An exposed helix that mixes greasy side chains with charged and polar ones poses a double problem: a binder must cover the hydrophobic surface without stranding the polar groups beside it. The site considered here, on the aminoglycoside-2''-adenylyltransferase of Lachnospiraceae, was largely of this kind.

The target sequence was: MLTELHEKVLLKICMLLHDSGKDVCWGLIGSTSFALQGMDYEPHDIDIQTDEATAYILGELLKEYEVQPVTFSCNEKIRSHFGKFLVDGMEVEVMGDIQKKPADEWENIIPLDTLLDYVDWNGYQVPVLKLSYEAEAYRKLGRLEKAEQLERFSRERQLQIWGRINDNKATRIQ

The starting minibinder, of 63 residues, was: NRSNLTKKGRKLIKKIKRESGTLLSFLSESLDYYQEMSDDDWEAMKDLGEEIAKKEGLKVNLR

Predicted structure:
Amino acid sequence: MLTELHEKVLLKICMLLHDSGKDVCWGLIGSTSFALQGMDYEPHDIDIQTDEATAYILGELLKEYEVQPVTFSCNEKIRSHFGKFLVDGMEVEVMGDIQKKPADEWENIIPLDTLLDYVDWNGYQVPVLKLSYEAEAYRKLGRLEKAEQLERFSRERQLQIWGRINDNKATRIQ
Amino acid sequence: NRSNLTKKGRKLIKKIKRESGTLLSFLSESLDYYQEMSDDDWEAMKDLGEEIAKKEGLKVNLR
């Protein structure tokens, strides 16, 4: 469940990206994404994955809130075009073309648009990362309990969709 | 009934069988293709889903 401040900041981000007129590719990750997808989470920040170009676009759109400018950042396990912002007291992090190093080798960048689901929220089609890919990411980082939580929830949701499709096909006679 | 599969359906089922090691991966991948599959193709996809669920020790109804 999002707090009132959290909803206002997320709405501001959605409006900025929508009204930018630019070709953007982004999705929510982490607890905000899980909460929007129906998991029982109470997030306190906003984490956003983008392609490289969108990270810099969003960095300019949020310039007045900048804590750390979008730039390429790399440590032992994760690299991305990373930026940090404080929007009306809410921490917002942006990670463009994020890559992980699970076995001493950097993973390939996967086109973000192939990894997105969409949630109807406050008049927007809000892009979120597929829970299956988030679960795989947690497994790569050794966070097995979190990965299993996401997998169970995602499996239950997909089974509901599967059942609805089967019911529709079964009732489509002739 | 696998004898009534379309060429496209057989190709998709083979691809998903090769690539899906878990029920979650299977469900996620197969749902992208249900509109492209004949009823016979979809029945064969259900057969595959049941096989994967059984191997994973999960009890589900895909029918």

Below, residues numbered above 100 belong to the target, and all others to the binder. The binder's second helix lay along the target from E151 to I165, its third helix met W162, N166, K169 and R172, and its C-terminal loop ran past R155, L159 and W162. All structures and changes in binding came from computation, not experiment. Each candidate was made from, and compared with, the best design so far, called the template.

The first substitution, L31N, replaced a second-helix leucine that rested against I161 and W162. It was predicted to be severely damaging. No reliable binding mode emerged, probably because a polar amide is a poor cover for two hydrophobic side chains.

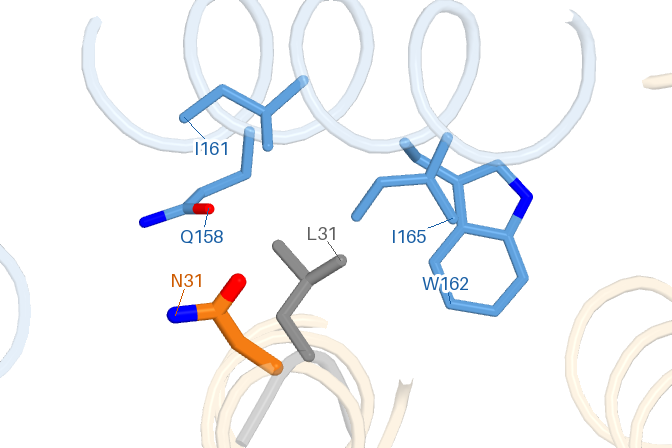
L31N is overlaid on the earlier pose near Q158, I161, W162 and I165, with the old side chain gray, the new one orange and target residues blue. Only one of the repeated predictions is pictured each time, with dashes for its possible hydrogen bonds; some don't hold up in repeat predictions, and the text doesn't count them.

R2L altered a residue in the N-terminal loop that had no lasting contact with the target. The candidate ranked better and became the template. L2 made no lasting contact either, but L31 now reached Q158, W42 reached I165, and R63 formed a backbone hydrogen bond with N166. Any effect was presumably indirect.

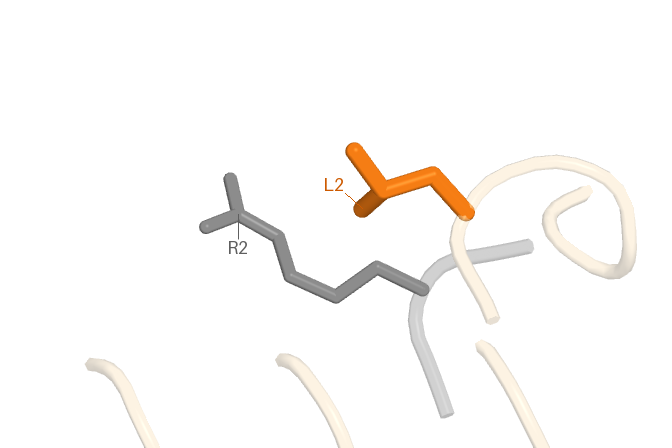
R2L is shown with the old binder laid onto the new pose and no target residue close enough to draw.

D39K reversed a charge on the third helix. D39 had paired with K169 and R172 at the start but had no regular partner in this template. The substitution was predicted to be tolerated, without gain, and was not kept. The lysine lay against I173, suggesting that this edge of the interface allowed alternatives.

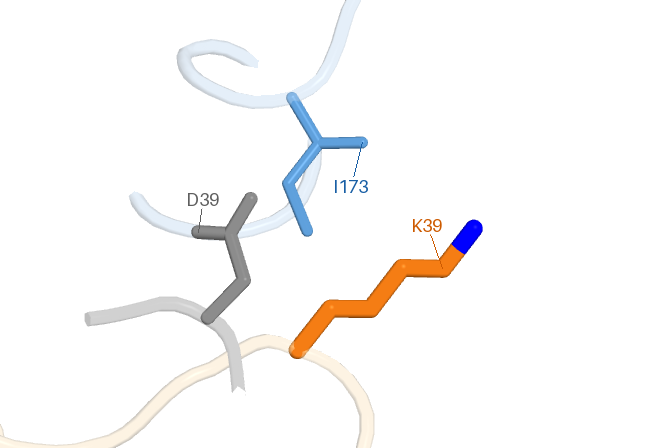
D39K is shown beside target I173.

R63K exchanged the terminal arginine, which had the backbone hydrogen bond to N166. Predicted affinity was lower, so arginine stayed. K63 only grazed N166, and L31 lost Q158; positive charge alone was apparently not enough to hold the tail in position.

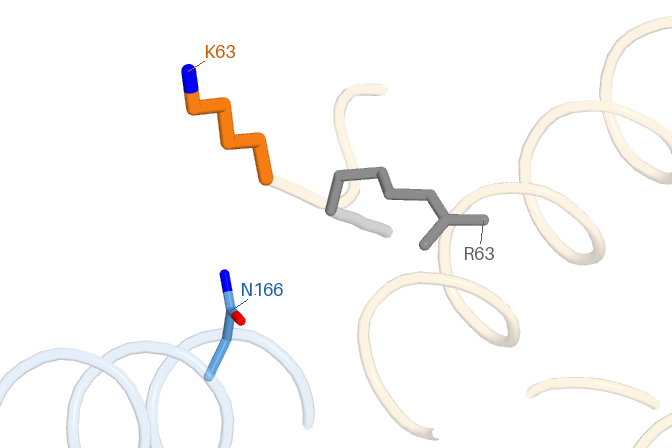
R63K is shown with target N166.

Y34F and L58I came together. Y34 touched I165 and K169, with a backbone hydrogen bond to the latter, while L58 in the loop leaned on R155. The candidate ranked about level with the template, which was retained. F34 kept only I165 and I58 still met R155, so these conservative replacements seem to have preserved enough packing.

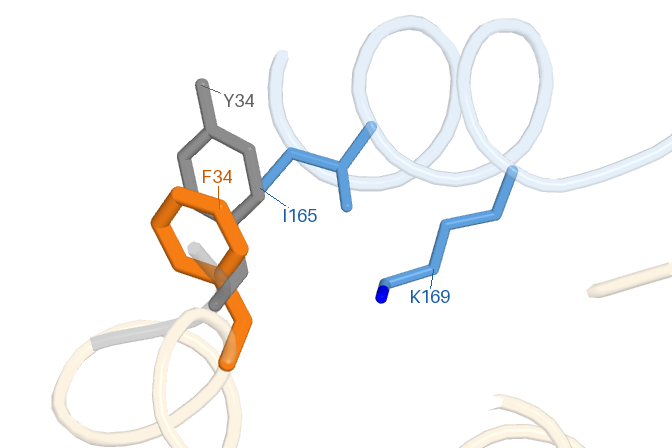
Y34F is shown with target I165 and K169.

L23F and K46H changed a second-helix leucine lying on R155 and a third-helix lysine hydrogen-bonded to N166. The pair was predicted to be advantageous, and both were carried forward. F23 spanned R155 and L159, while H46 packed against W162 and hydrogen-bonded to both W162 and N166. Elsewhere, L27 gained R155, S30 met W162 and D39 paired with K169, although R63 lost its bond to N166. Both rings plausibly covered more of the helix, but their contributions could not be separated.

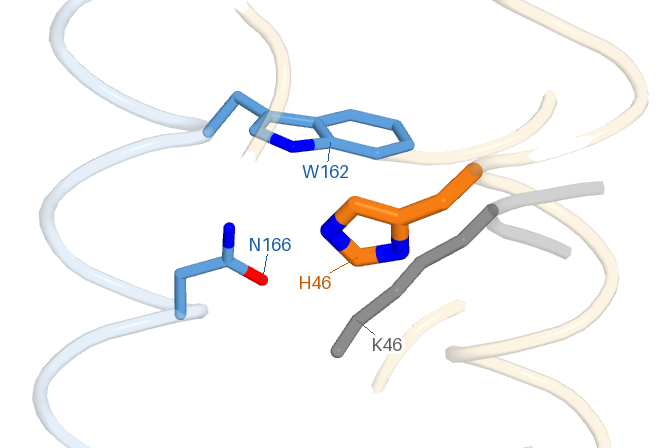
K46H is shown with target W162 and N166.

S30W put the largest side chain in place of a second-helix serine that sat against W162. The candidate ranked far worse. It had no dependable pose, most likely because the close approach of the helices left no room for another indole.

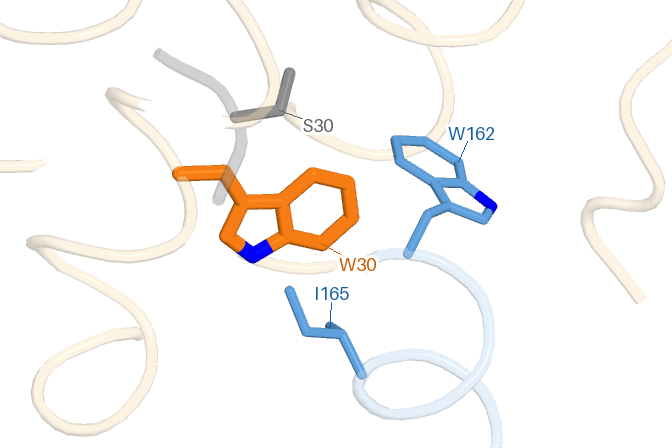
S30W is shown with target W162 and I165.

S30M changed the same serine, together with W42M, which replaced a third-helix tryptophan that covered W162, I165 and K169 and hydrogen-bonded to N166. Predicted affinity was much lower, and the complex could not be modelled with confidence. Crowding at position 30, loss of the broad ring at 42, or both could have been responsible.

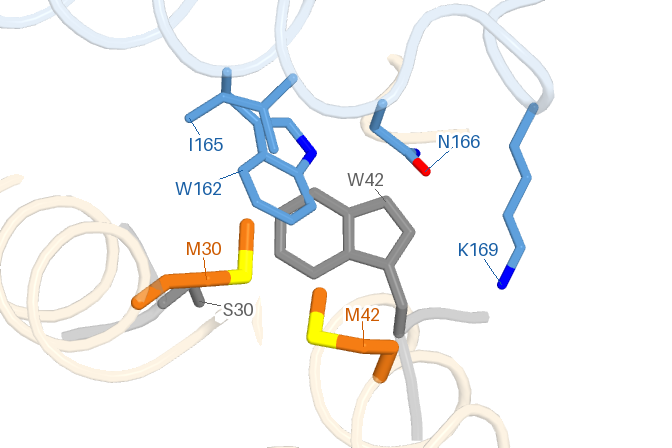
W42M and S30M are shown with target W162, I165, N166 and K169.

L58W and L62Y introduced aromatics into the C-terminal loop, where L58 touched R155 and L62 lay on W162, with backbone hydrogen bonds to W162 and N166. The combination was predicted to be highly damaging. No convincing arrangement was found, perhaps because one or both rings kept the loop from lying close to the target.

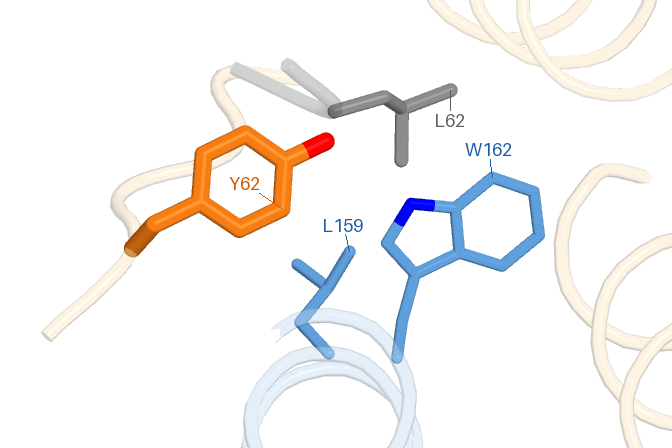
L62Y is overlaid on the earlier pose near target L159 and W162.

S30D and Y34F altered the serine beside W162 and the tyrosine on I165. This candidate ranked far below the template and lacked a settled pose. Since Y34F had been tolerated in an earlier pair, suspicion fell on the aspartate, whose charge would be costly to bury against an indole.

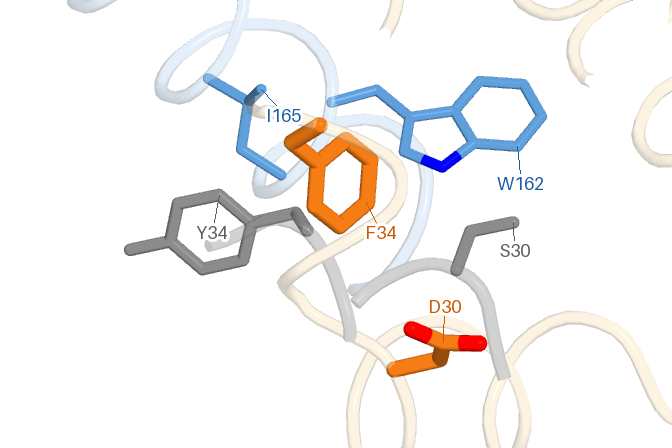
Y34F and S30D are shown with target W162 and I165.

W42G removed the side chain that joined W162, I165, N166 and K169. Predicted affinity fell sharply. The binder could no longer be placed reliably, consistent with the loss of both packing and a hydrogen bond, although glycine may also have weakened the third helix.

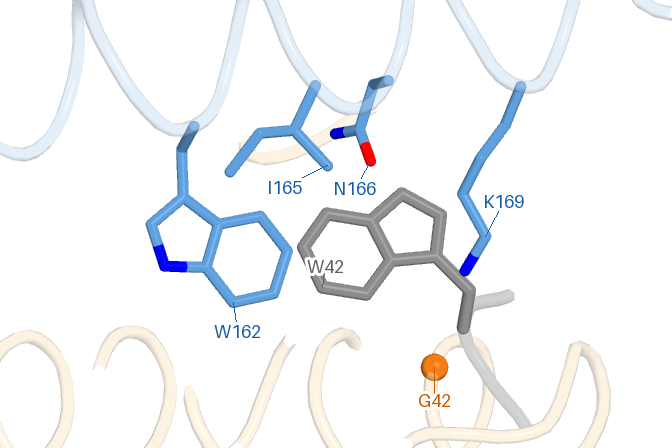
W42G is shown with target W162, I165, N166 and K169.

S28D replaced a second-helix serine that only brushed Q158. The candidate ranked far better and became the template. D28 hydrogen-bonded to S132 and Q158, and M45 came onto W162, though D32 now sat near the like-charged D117. The longer carboxylate probably reached polar partners that serine could not, in a setting quite unlike the aromatic surface facing position 30.

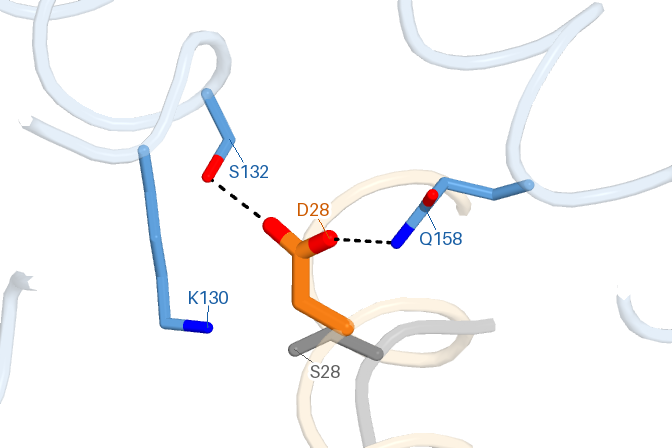
S28D is shown with target K130, S132 and Q158.

L24F and W42Y changed a leucine nestled among S132, E151, S154 and R155, and the tryptophan that bridged W162 to K169. Together they were predicted to be very damaging, leaving no trustworthy pose. Phenylalanine may have overfilled its niche, or tyrosine may have failed to reproduce the indole's shape and hydrogen bond.

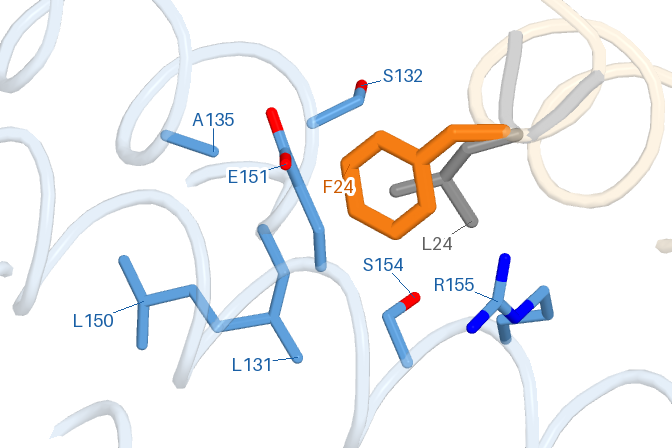
L24F is shown among target residues including S132, E151, S154 and R155.

F26Q substituted an amide for a second-helix ring in contact with W162. The result ranked much worse, with an uncertain binding mode. As with L31N, the likely cost was the loss of nonpolar surface around the target tryptophan.

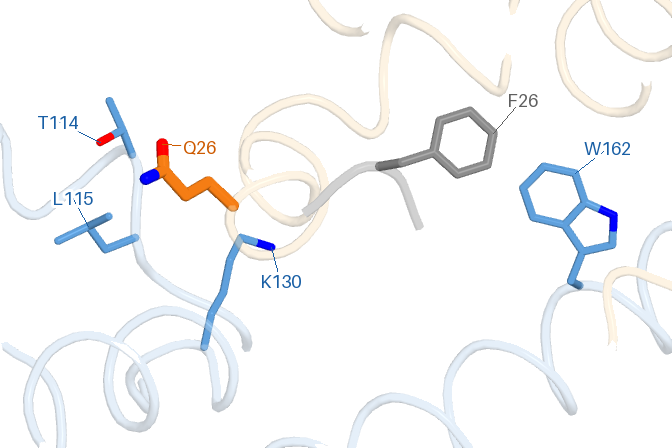
F26Q is overlaid on the earlier pose with target T114, L115, K130 and W162.

L62A shortened the loop leucine that touched W162 and made backbone hydrogen bonds to W162 and N166. Predicted affinity was far lower, and no pose was well supported. Alanine has the same backbone groups, so the leucine side chain probably seated the loop where those bonds could form.

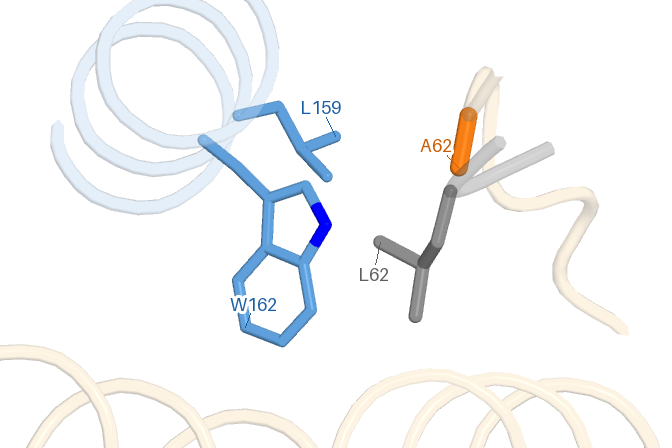
L62A is overlaid on the earlier pose near target L159 and W162.

Y34M replaced the ring on I165 with a flexible thioether. It was predicted to be strongly damaging. M34 still touched I165, but D39 lost R172, M45 lost W162 and L58 lost R155. These scattered losses suggested a shift in the binder's seating, which the local contact did not explain.

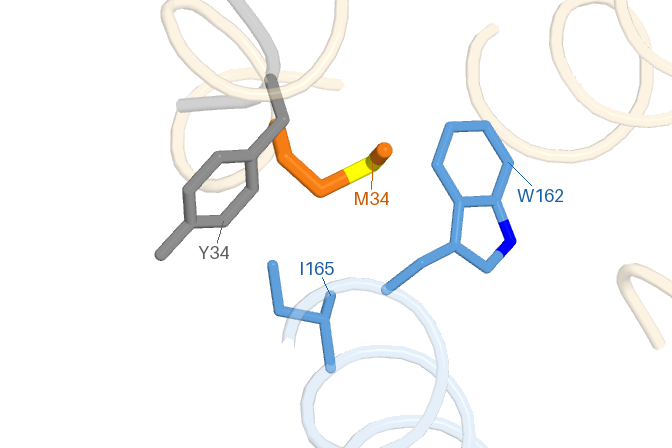
Y34M is shown with target W162 and I165.

V60W enlarged a loop valine that scarcely reached L159. The candidate ranked far worse. W60 did pack against L159 and W162, and S30 gained a hydrogen bond to W162, but H46 lost its bonds to W162 and N166, and L62 its backbone bond to W162. The added bulk seems to have bought packing at the expense of more valuable polar contacts.

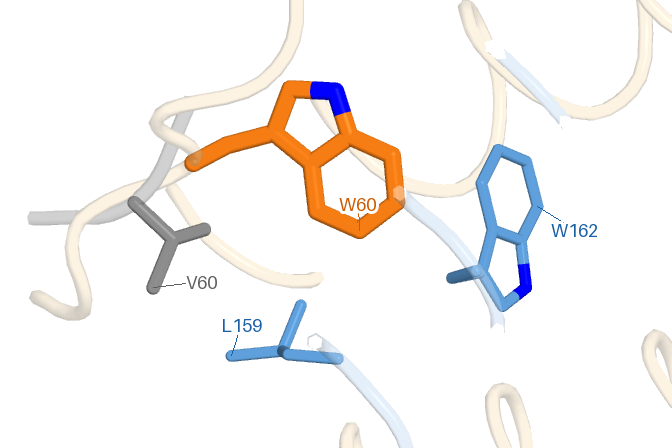
V60W is shown with target L159 and W162.

L27N and L62Q made two leucines polar: L27 lay among R155, Q158, L159 and W162, and L62 held the loop against W162 and N166. Predicted affinity dropped steeply, and no credible complex emerged. Lost hydrophobic cover was the probable cause, though it could not be assigned to either position alone.

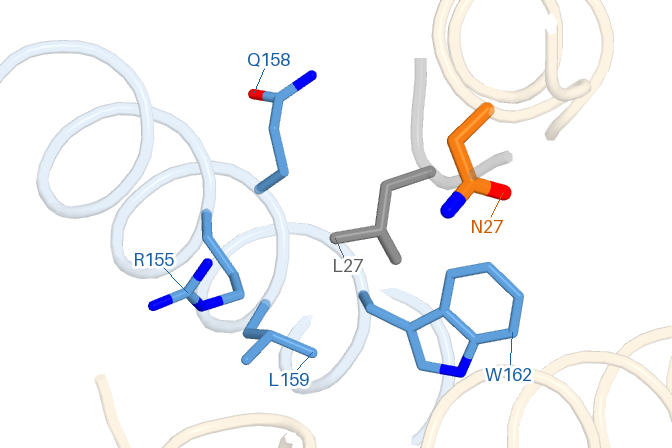
L27N is overlaid on the earlier pose near target R155, Q158, L159 and W162.

F23L and Y34Q replaced the phenylalanine on R155 and L159 and the tyrosine on I165. Predicted affinity was essentially unchanged, and the template stood. L23 kept only R155, L27 lost its contact with that arginine, and Q34 still touched I165. Neither ring appeared indispensable in this combination, which hinted, without proof, that K46H had mattered more than L23F in the earlier pair.

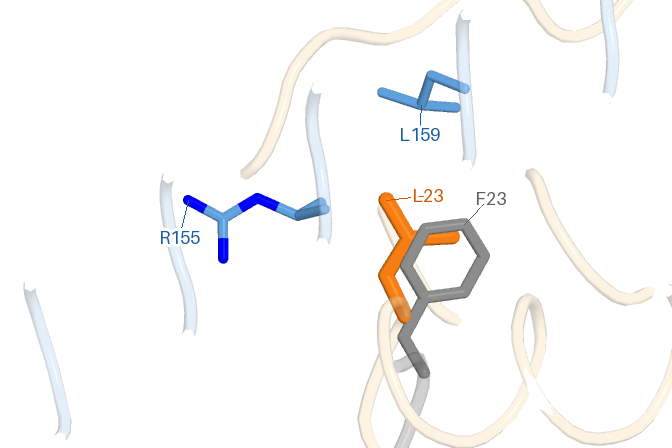
F23L is shown with target R155 and L159.

The best design overall carried R2L, L23F, S28D and K46H. It ranked far better than the start and had a confidently predicted interface, in which D32 also formed a salt bridge with K130, and D39 with K169 and R172.

Its sequence was: NLSNLTKKGRKLIKKIKRESGTFLSFLDESLDYYQEMSDDDWEAMHDLGEEIAKKEGLKVNLR

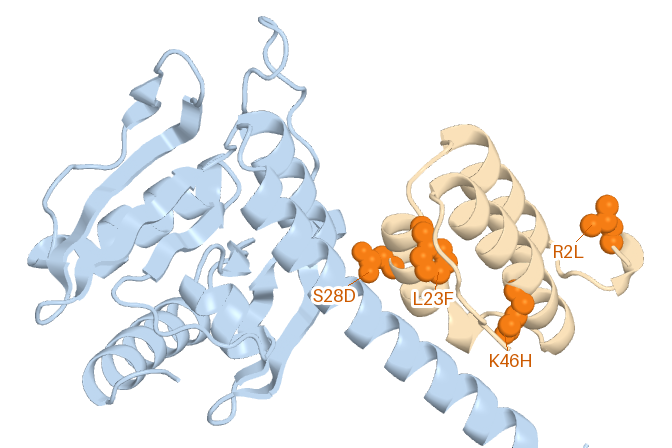
The final complex is shown with the target pale blue, the binder pale orange and the side chains that differ from the start as orange spheres.

The predictions favored, above all, a close-fitting hydrophobic enclosure of target W162, supplied by F26, L31, W42 and L62, with L27 and L24 extending the packing along the helix, though these two were changed only in pairs. They also favored polar groups where partners awaited: aspartate at 28 for S132 and Q158 and, less certainly, histidine at 46 for W162 and N166. Leucine at 2 and arginine at 63 were preferred for less evident reasons. Positions 23, 39 and 58 allowed some variation, while 34 accepted phenylalanine or glutamine in paired substitutions but not methionine alone. The changes to avoid were polar or truncated side chains in the W162 enclosure, probably bulk or charge in place of the small S30, and large aromatics in the C-terminal loop.